The target is a tail protein, or possibly one domain of it.

Target sequence: MLKKLGLVDFHKALKQNIEFFTNKRAYDFVPDGTAAPFYVIEVVDKYPEGTKVMWAEVFSVWIHAIAEEDNSKIGVYSLVEELEEALTMELELPDGFELIRQEQTGIQSLQKDESGEWHAIISYDFKIAYGFKSKI

Starting nanobody, numbered sequentially along the chain: QVQLQESGGGLVQAGGSLRLSCAASGYDLILYDMGWYRQAPGKEREFVAAIYIGGRTEYADSVKGRFTISRDNAKNTVYLQMNSLKPEDTAVYYCAAKRITRRSFDYWGQGTQVTVSS

This is the structural model for those sequences.
């Protein structure tokens, strides 16, 4: 019986990586009154992408970066750069799982919201192997 | 403030289809979870469908399999494709928006009438 990496364990690993390397909070649900800056992790898809020899899935993620109200974009640019640097570091996954591919797939939005906070949305794909297929 | 304008309502025979549109202005819809709600005369407004920022969708049981919510961020528009319409679907349909970071903000359109004749 082959065990896939669960969404809870994946989210936890990604959250721990972002918080450790950026020194900012990363939420799945933002508490009322939370002060910027912070990140929000949104897992938007999970799909199979194995090979003839490998069991693997891709986790597609949108990461929100929320910067303090500012007349310039420098704060949100810094949050995006810090996130990008953090995500050059390998996620710490439970035994039996291996990160095969980690890549930014785009910046979906970067704009000031109605509260005056800058809000960027950055997309990433994480391909994670959970086993290898027998050659028979 | 984000401003929402619904269109595409009208009269349709049972079994027919309509596509509702919700055009947004002021801010890009990519910042919002979007939803459709409806209100029949003498009833409370009820949830129909939602599309979350990342693309996940949710439907009321009464419309699941018949209605499809979608968004086109380039056109700043959310759609509700309504198939296999029933007289019970007759209502004013409202578009709504909610920010991921602001729990208390709900923005509503003016509504569009959908009438399904038997």
């Amino acid at each position: 019986m082959l065990k896939k990496l669960g969404l809870v364990d994946f989210h936890k690993a990604l959250k721990q990586n972002i918080e450790f390397f950026t020194n900012k909070r990363a939420y799945d649900f933002v508490p009322d009154g939370t002060a910027a800056p912070f990140y929000v992790i949104e897992v938007v898809d999970k799909y199979p992408e194995g090979t003839k020899v490998m069991w693997a899935e891709v986790f597609s993620v949108w990461i929100h970066a929320i910067a303090e109200e500012d007349n310039s974009k420098i704060g949100v640019y810094s949050l995006v750069e810090e996130l990008e640097e953090a995500l050059t570091m390998e996620l710490e996954l439970p035994d039996g799982f291996e990160l095969i591919r980690q890549e930014q797939t785009g910046i979906q939005s970067l704009q000031k919201d109605e509260s005056g906070e800058w809000h960027a949305i950055i997309s990433y794909d994480f391909k994670i192997a959970y086993g290898f297929k027998s050659k028979i | 403030q984000v401003q929402l304008q619904e269109s595409g309502g009208g009269l349709v025979q049972a079994g027919g289809s309509l596509r509702l549109s919700c055009a947004a202005s002021g801010y890009d819809l990519i910042l919002y979870d979007m939803g459709w709600y409806r209100q029949a005369p003498g009833k409370e407004r009820e949830f129909v469908a939602a599309i979350y920022i990342g693309g996940r969708t949710e439907y009321a049981d009464s419309v699941k399999g018949r209605f499809t919510i979608s968004r086109d961020n380039a056109k700043n528009t959310v759609y509700l494709q309504m198939n296999s319409l029933k007289p019970e679907d007759t209502a004013v349909y409202y578009c709504a928006a909610k920010r991921i970071t602001r729990r208390s903000f709900d923005y509503w359109g003016q509504g569009t009438q959908v009438t399904v004749s038997s």

All the structures and outcomes here are a model's predictions, and none comes from an experiment.

What does I30T do in the binder's CDR1? It makes binding less likely, by the model. I30 rests against the target's W62, S109 and I121, whereas the threonine variant cannot be placed with confidence. A smaller, more polar side chain probably suits this largely hydrophobic patch less well.

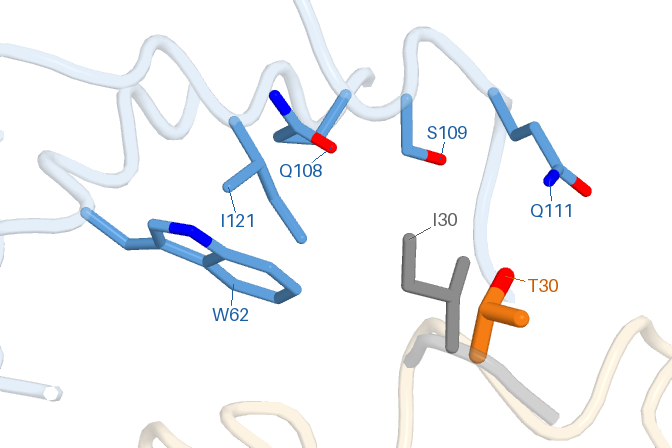
I30T near the target's W62, S109 and I121, with the old side chain in gray, the new one in orange and target residues in blue. Dashes in these pictures mark polar contacts in a single prediction; the text goes by what most predictions agree on, which may be fewer bonds.

What about L31I, next door? The model finds this variant more likely to bind. Isoleucine meets the same target residues as leucine: Q111, D113 and H119. Nearby, the binder's R99 gains a hydrogen bond to H119, Y32 settles against the target's E114, and D28 now bonds to Q111 through backbone. Branching closer to the main chain may help seat these neighbours. L31I is carried forward in the new parent.

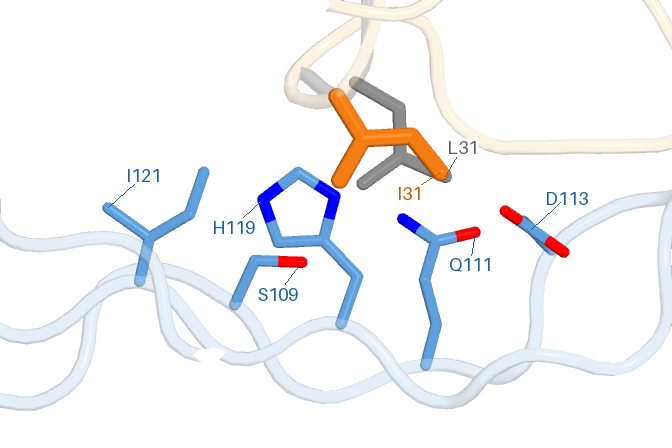
L31I beside the target's Q111, D113 and H119.

How does I53Y fare in CDR2? Predicted binding becomes far less likely. The parent's I53 lies against the target's W62 and H64, but with tyrosine the model finds no dependable arrangement. The bulky ring or its hydroxyl may be hard to accommodate.

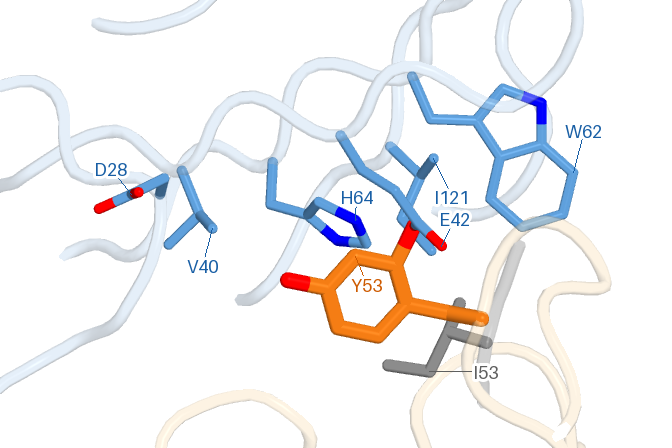
I53Y with the target's V40, E42, W62 and H64.

And I53F, the same ring without the hydroxyl? This too is far less likely to bind, by the model. A well-defined complex again disappears, so the hydroxyl alone cannot be the explanation. The space beside the target's W62 and H64 seems to suit a compact aliphatic group better than a ring.

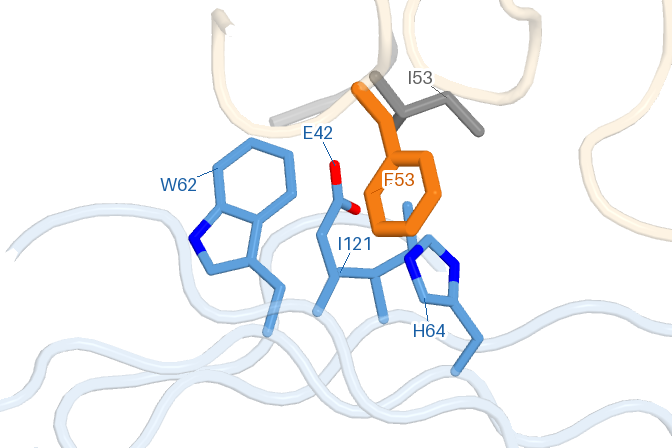
I53F laid onto the parent's pose, near the target's W62 and H64.

What happens with I31A in CDR1? The modelled chance of binding falls. Alanine still touches the target's H119 but no longer reaches Q111 or D113. The binder shifts, gaining some contacts while its Y32 loses a hydrogen bond to the target's E114. A methyl group is probably too small to fill this site.

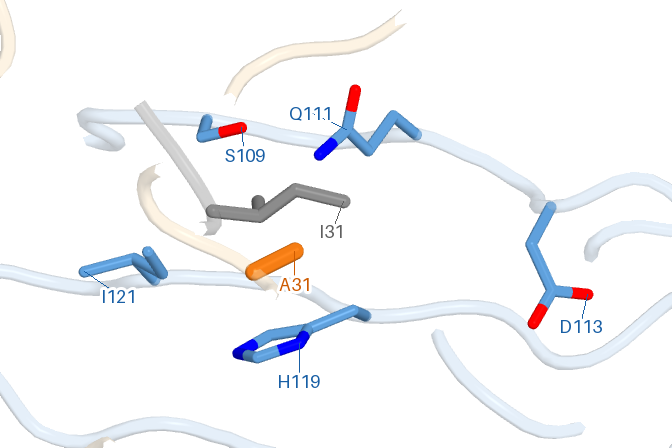
I31A beside the target's Q111, D113 and H119.

What follows from Y32R, also in CDR1? The model rates binding far less likely. Y32 lies against the target's E114 and hydrogen-bonds to it. Arginine could in principle pair with that glutamate, yet no reliable complex emerges, suggesting that opposite charge cannot stand in for tyrosine's shape.

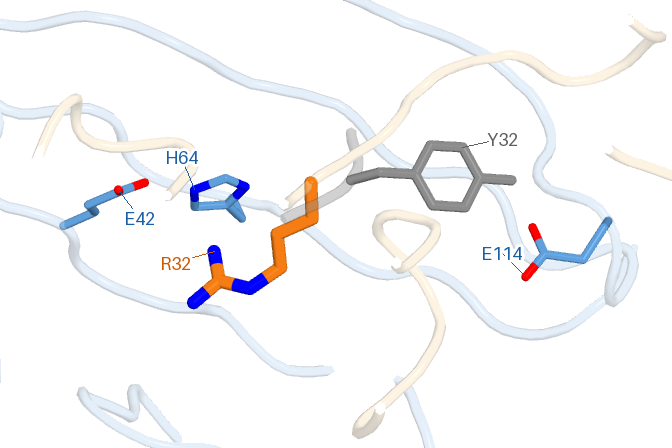
Y32R laid onto the parent's pose, with the target's E42, H64 and E114.

How does I31F compare with the parent? It is less likely to bind, by the model. The ring keeps the target's Q111 and H119 and adds S109 and I121, but leaves D113. The binder moves, again losing the hydrogen bond from its Y32 to E114. Together with alanine, this suggests that position 31 prefers a medium-sized side chain.

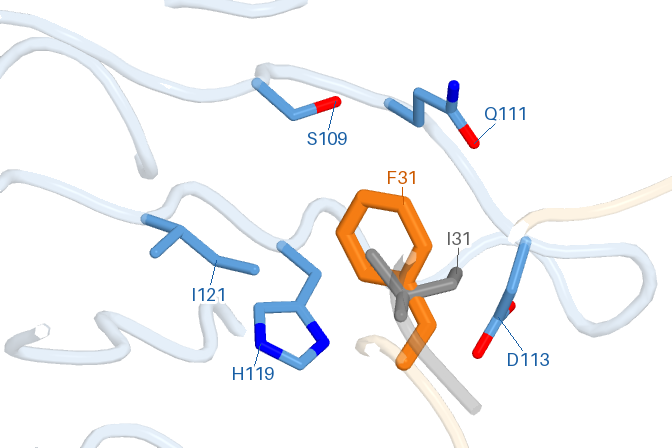
I31F among the target's S109, Q111, H119 and I121.

What does R103Y do in CDR3? It lowers the predicted likelihood of binding. R103 leans on the target's F29 and D32 and forms a salt bridge with D32. Tyrosine stays against D32, with a backbone hydrogen bond, but gives up both the bridge and F29, which may account for the drop.

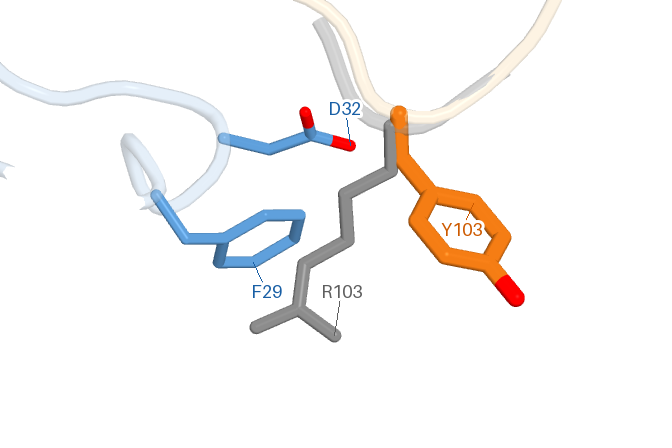
R103Y beside the target's F29 and D32.

What comes of G54L in CDR2? By the model, binding is less likely. Glycine's backbone hydrogen bond to the target's E42 gives way to leucine contacts with V40 and E42. The binder shifts and its I31 leaves the target's D113. Having no side chain may be what allows the close backbone approach.

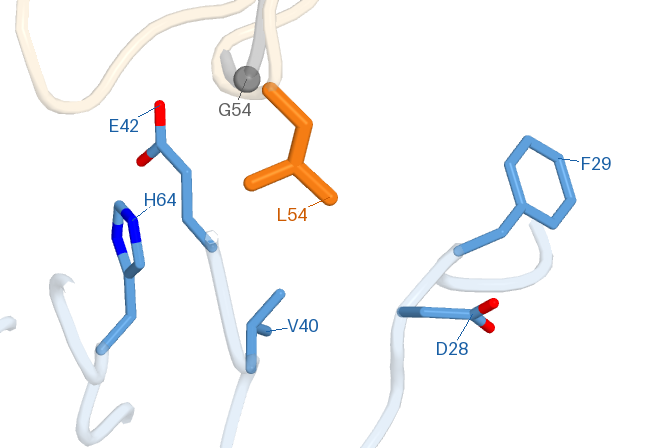
G54L near the target's V40 and E42, with the parent laid onto the new pose.

And Y107I, at the end of CDR3? The model judges it less likely to bind. Y107 rests on the target's E114 and hydrogen-bonds to it, while isoleucine only grazes it. The binder's R99 also loses its bond to the target's H119. Tyrosine's reach and hydroxyl probably both help here.

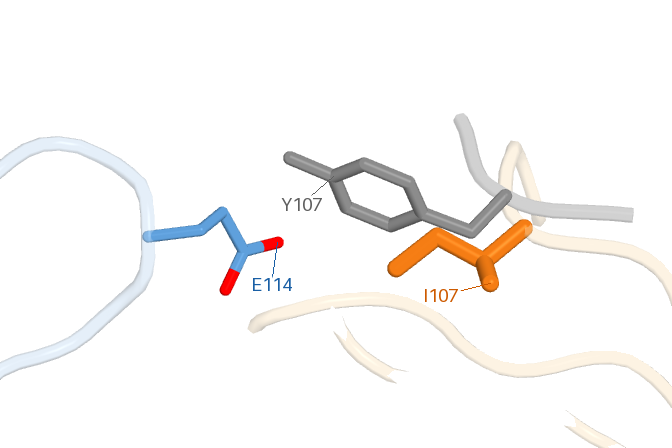
Y107I with the target's E114.

What is the effect of Y32W? Binding becomes less likely in the prediction. Tryptophan stays against the target's E114 but makes no hydrogen bond to it. The binder's R103 also loses its salt bridge with the target's D32, so the larger ring may be disturbing CDR3.

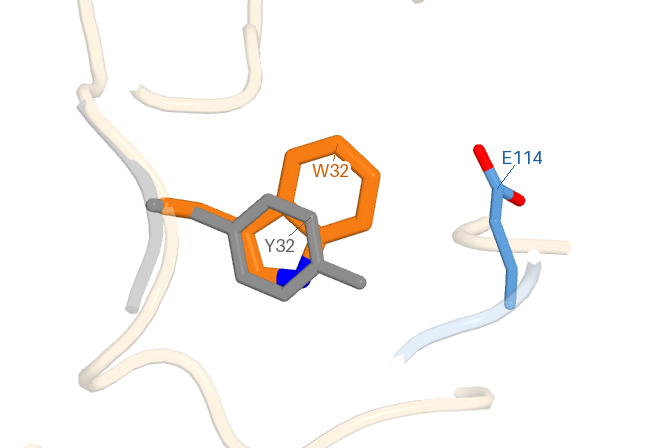
Y32W with the target's E114.

How does R99F play out in CDR3? Its modelled prospects of binding are poorer. R99 forms salt bridges with the target's D113 and E114 and a hydrogen bond with H119. Phenylalanine contacts the target's I66, D113, E117 and H119 in a shifted pose, but can make none of those bonds. This acidic loop appears to favor a positive partner.

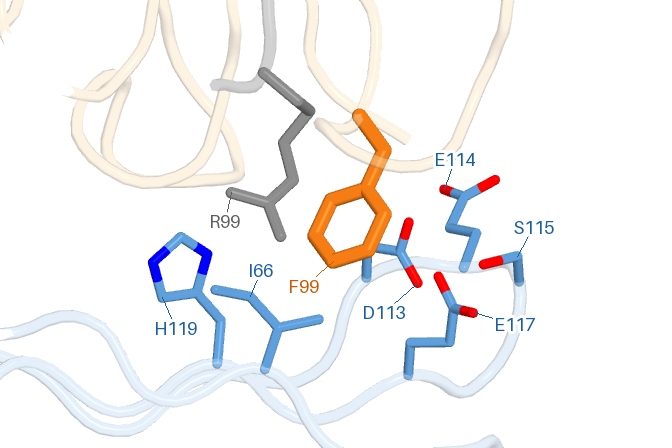
R99F among the target's I66, D113, E114, E117 and H119.

What about R103H? The model finds it about as likely to bind as the parent, which stays. Histidine keeps contact with the target's F29 and D32, replacing the salt bridge with hydrogen bonds to D32 and the backbone of V30. Unlike tyrosine, it seems to compensate for the lost charge pair.

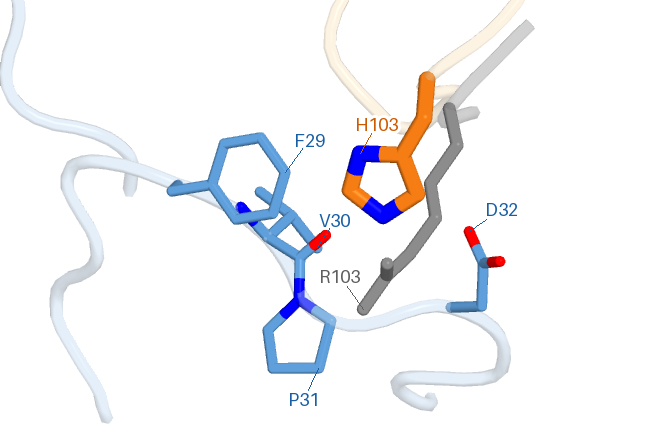
R103H with the target's F29, V30 and D32.

Where does Y32T lead? To a variant far less likely to bind, by the model. Its position on the target becomes uncertain. Threonine has a hydroxyl, but is probably too short to reproduce tyrosine's contact and hydrogen bond with the target's E114.

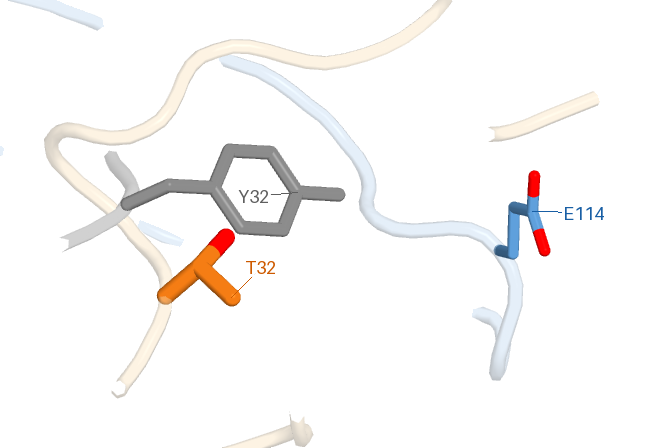
Y32T with the target's E114.

And Y32F? The predicted chance of binding drops. Without the hydroxyl, the ring only brushes the target's E114, and the binder's R103 loses its salt bridge with the target's D32. Both aromatic replacements do less harm than arginine or threonine, suggesting that in this parent the ring matters most and the hydroxyl adds to it.

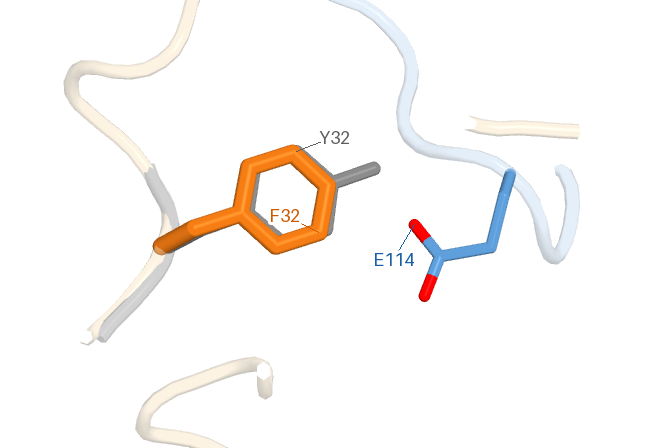
Y32F with the target's E114.

What does I100P do in CDR3? It makes binding far more likely, by the model. I100 sits against the target's V40 and H64, while proline only skims V30, P31, G33 and F38. The binder shifts, bringing its Q1, I30 and Y52 against the target's E114, I121 and F29, respectively, and giving up some contacts, including the hydrogen bond from Y32 to E114. Proline's own contacts do not explain the gain, but its rigid ring may hold CDR3 in a favorable shape. I100P joins L31I in the new parent.

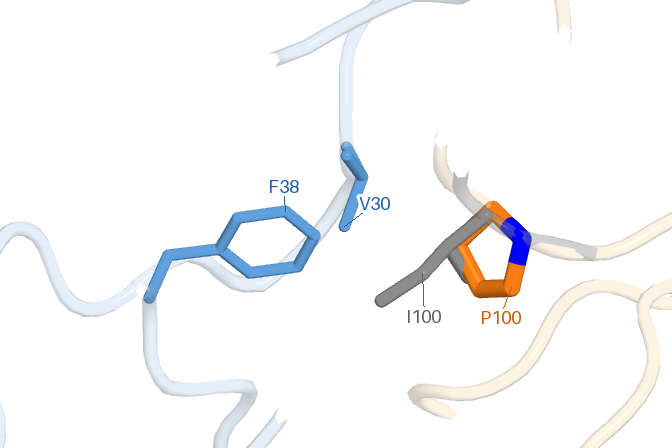
I100P near the target's V30 and F38, with the previous parent laid onto the new pose.

How does I53S fare in this parent? The model considers it far less likely to bind. I53 now lies against the target's V40 and H64, whereas serine makes only glancing contacts. The binder moves, and its I30 leaves the target's S109 and I121. With both aromatic changes also scoring poorly, this site seems to need a hydrophobic group of about isoleucine's size.

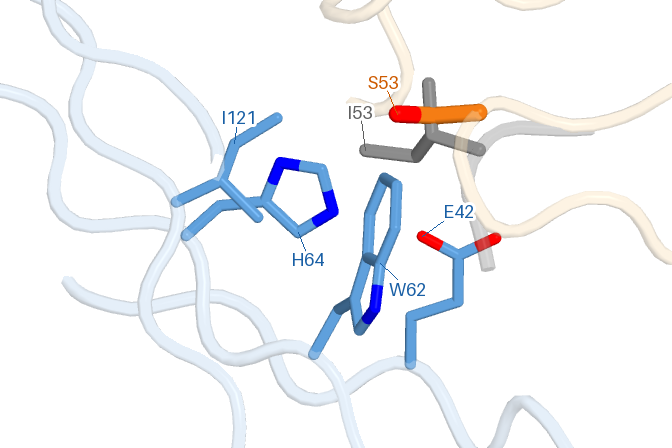
I53S near the target's E42, W62, H64 and I121, with the parent laid onto the new pose.

What happens with Y27G in CDR1? The predicted likelihood of binding is essentially unchanged, and the parent is kept. Y27 touches the target's K112 and D113, while glycine makes no lasting contact. Those contacts apparently contribute little.

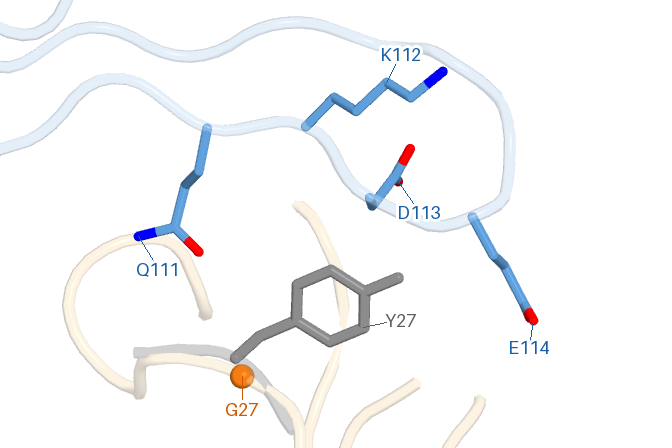
Y27G near the target's K112 and D113.

Which design comes out best overall? The one carrying L31I and I100P, which the model places confidently and finds far more likely to bind than the starting nanobody.

Its sequence: QVQLQESGGGLVQAGGSLRLSCAASGYDLIIYDMGWYRQAPGKEREFVAAIYIGGRTEYADSVKGRFTISRDNAKNTVYLQMNSLKPEDTAVYYCAAKRPTRRSFDYWGQGTQVTVSS

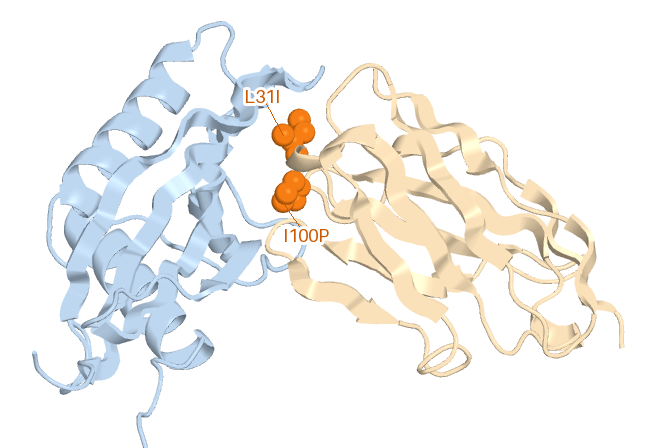
The final complex, with the target in pale blue, the binder in pale orange and the changed side chains, I31 and P100, as orange spheres.

What does this target want from a binder? The predictions favor medium-sized, branched hydrophobic side chains against its strands: the binder's I30 on W62, S109 and I121, I31 on Q111 and H119, and I53 on V40 and H64. They disfavor threonine at 30, and both small side chains and aromatic rings at 31 and 53. In CDR3 they favor proline at 100 and arginine at 99, which in the final complex pairs with the target's D113 and E117 and hydrogen-bonds to H119. The binder's R71 and R102 also form salt bridges, with the target's E42 and E69, though no trial tests them.

Before I100P shifts the pose, the predictions also favor tyrosine at binder positions 32 and 107, glycine over leucine at 54, and arginine or histidine over tyrosine at 103. None of these is among the final design's main contacts, so those preferences may not carry over. Position 27 tolerates losing its side chain. Throughout, the model seems to favor a good fit and suitable polar partners over added bulk.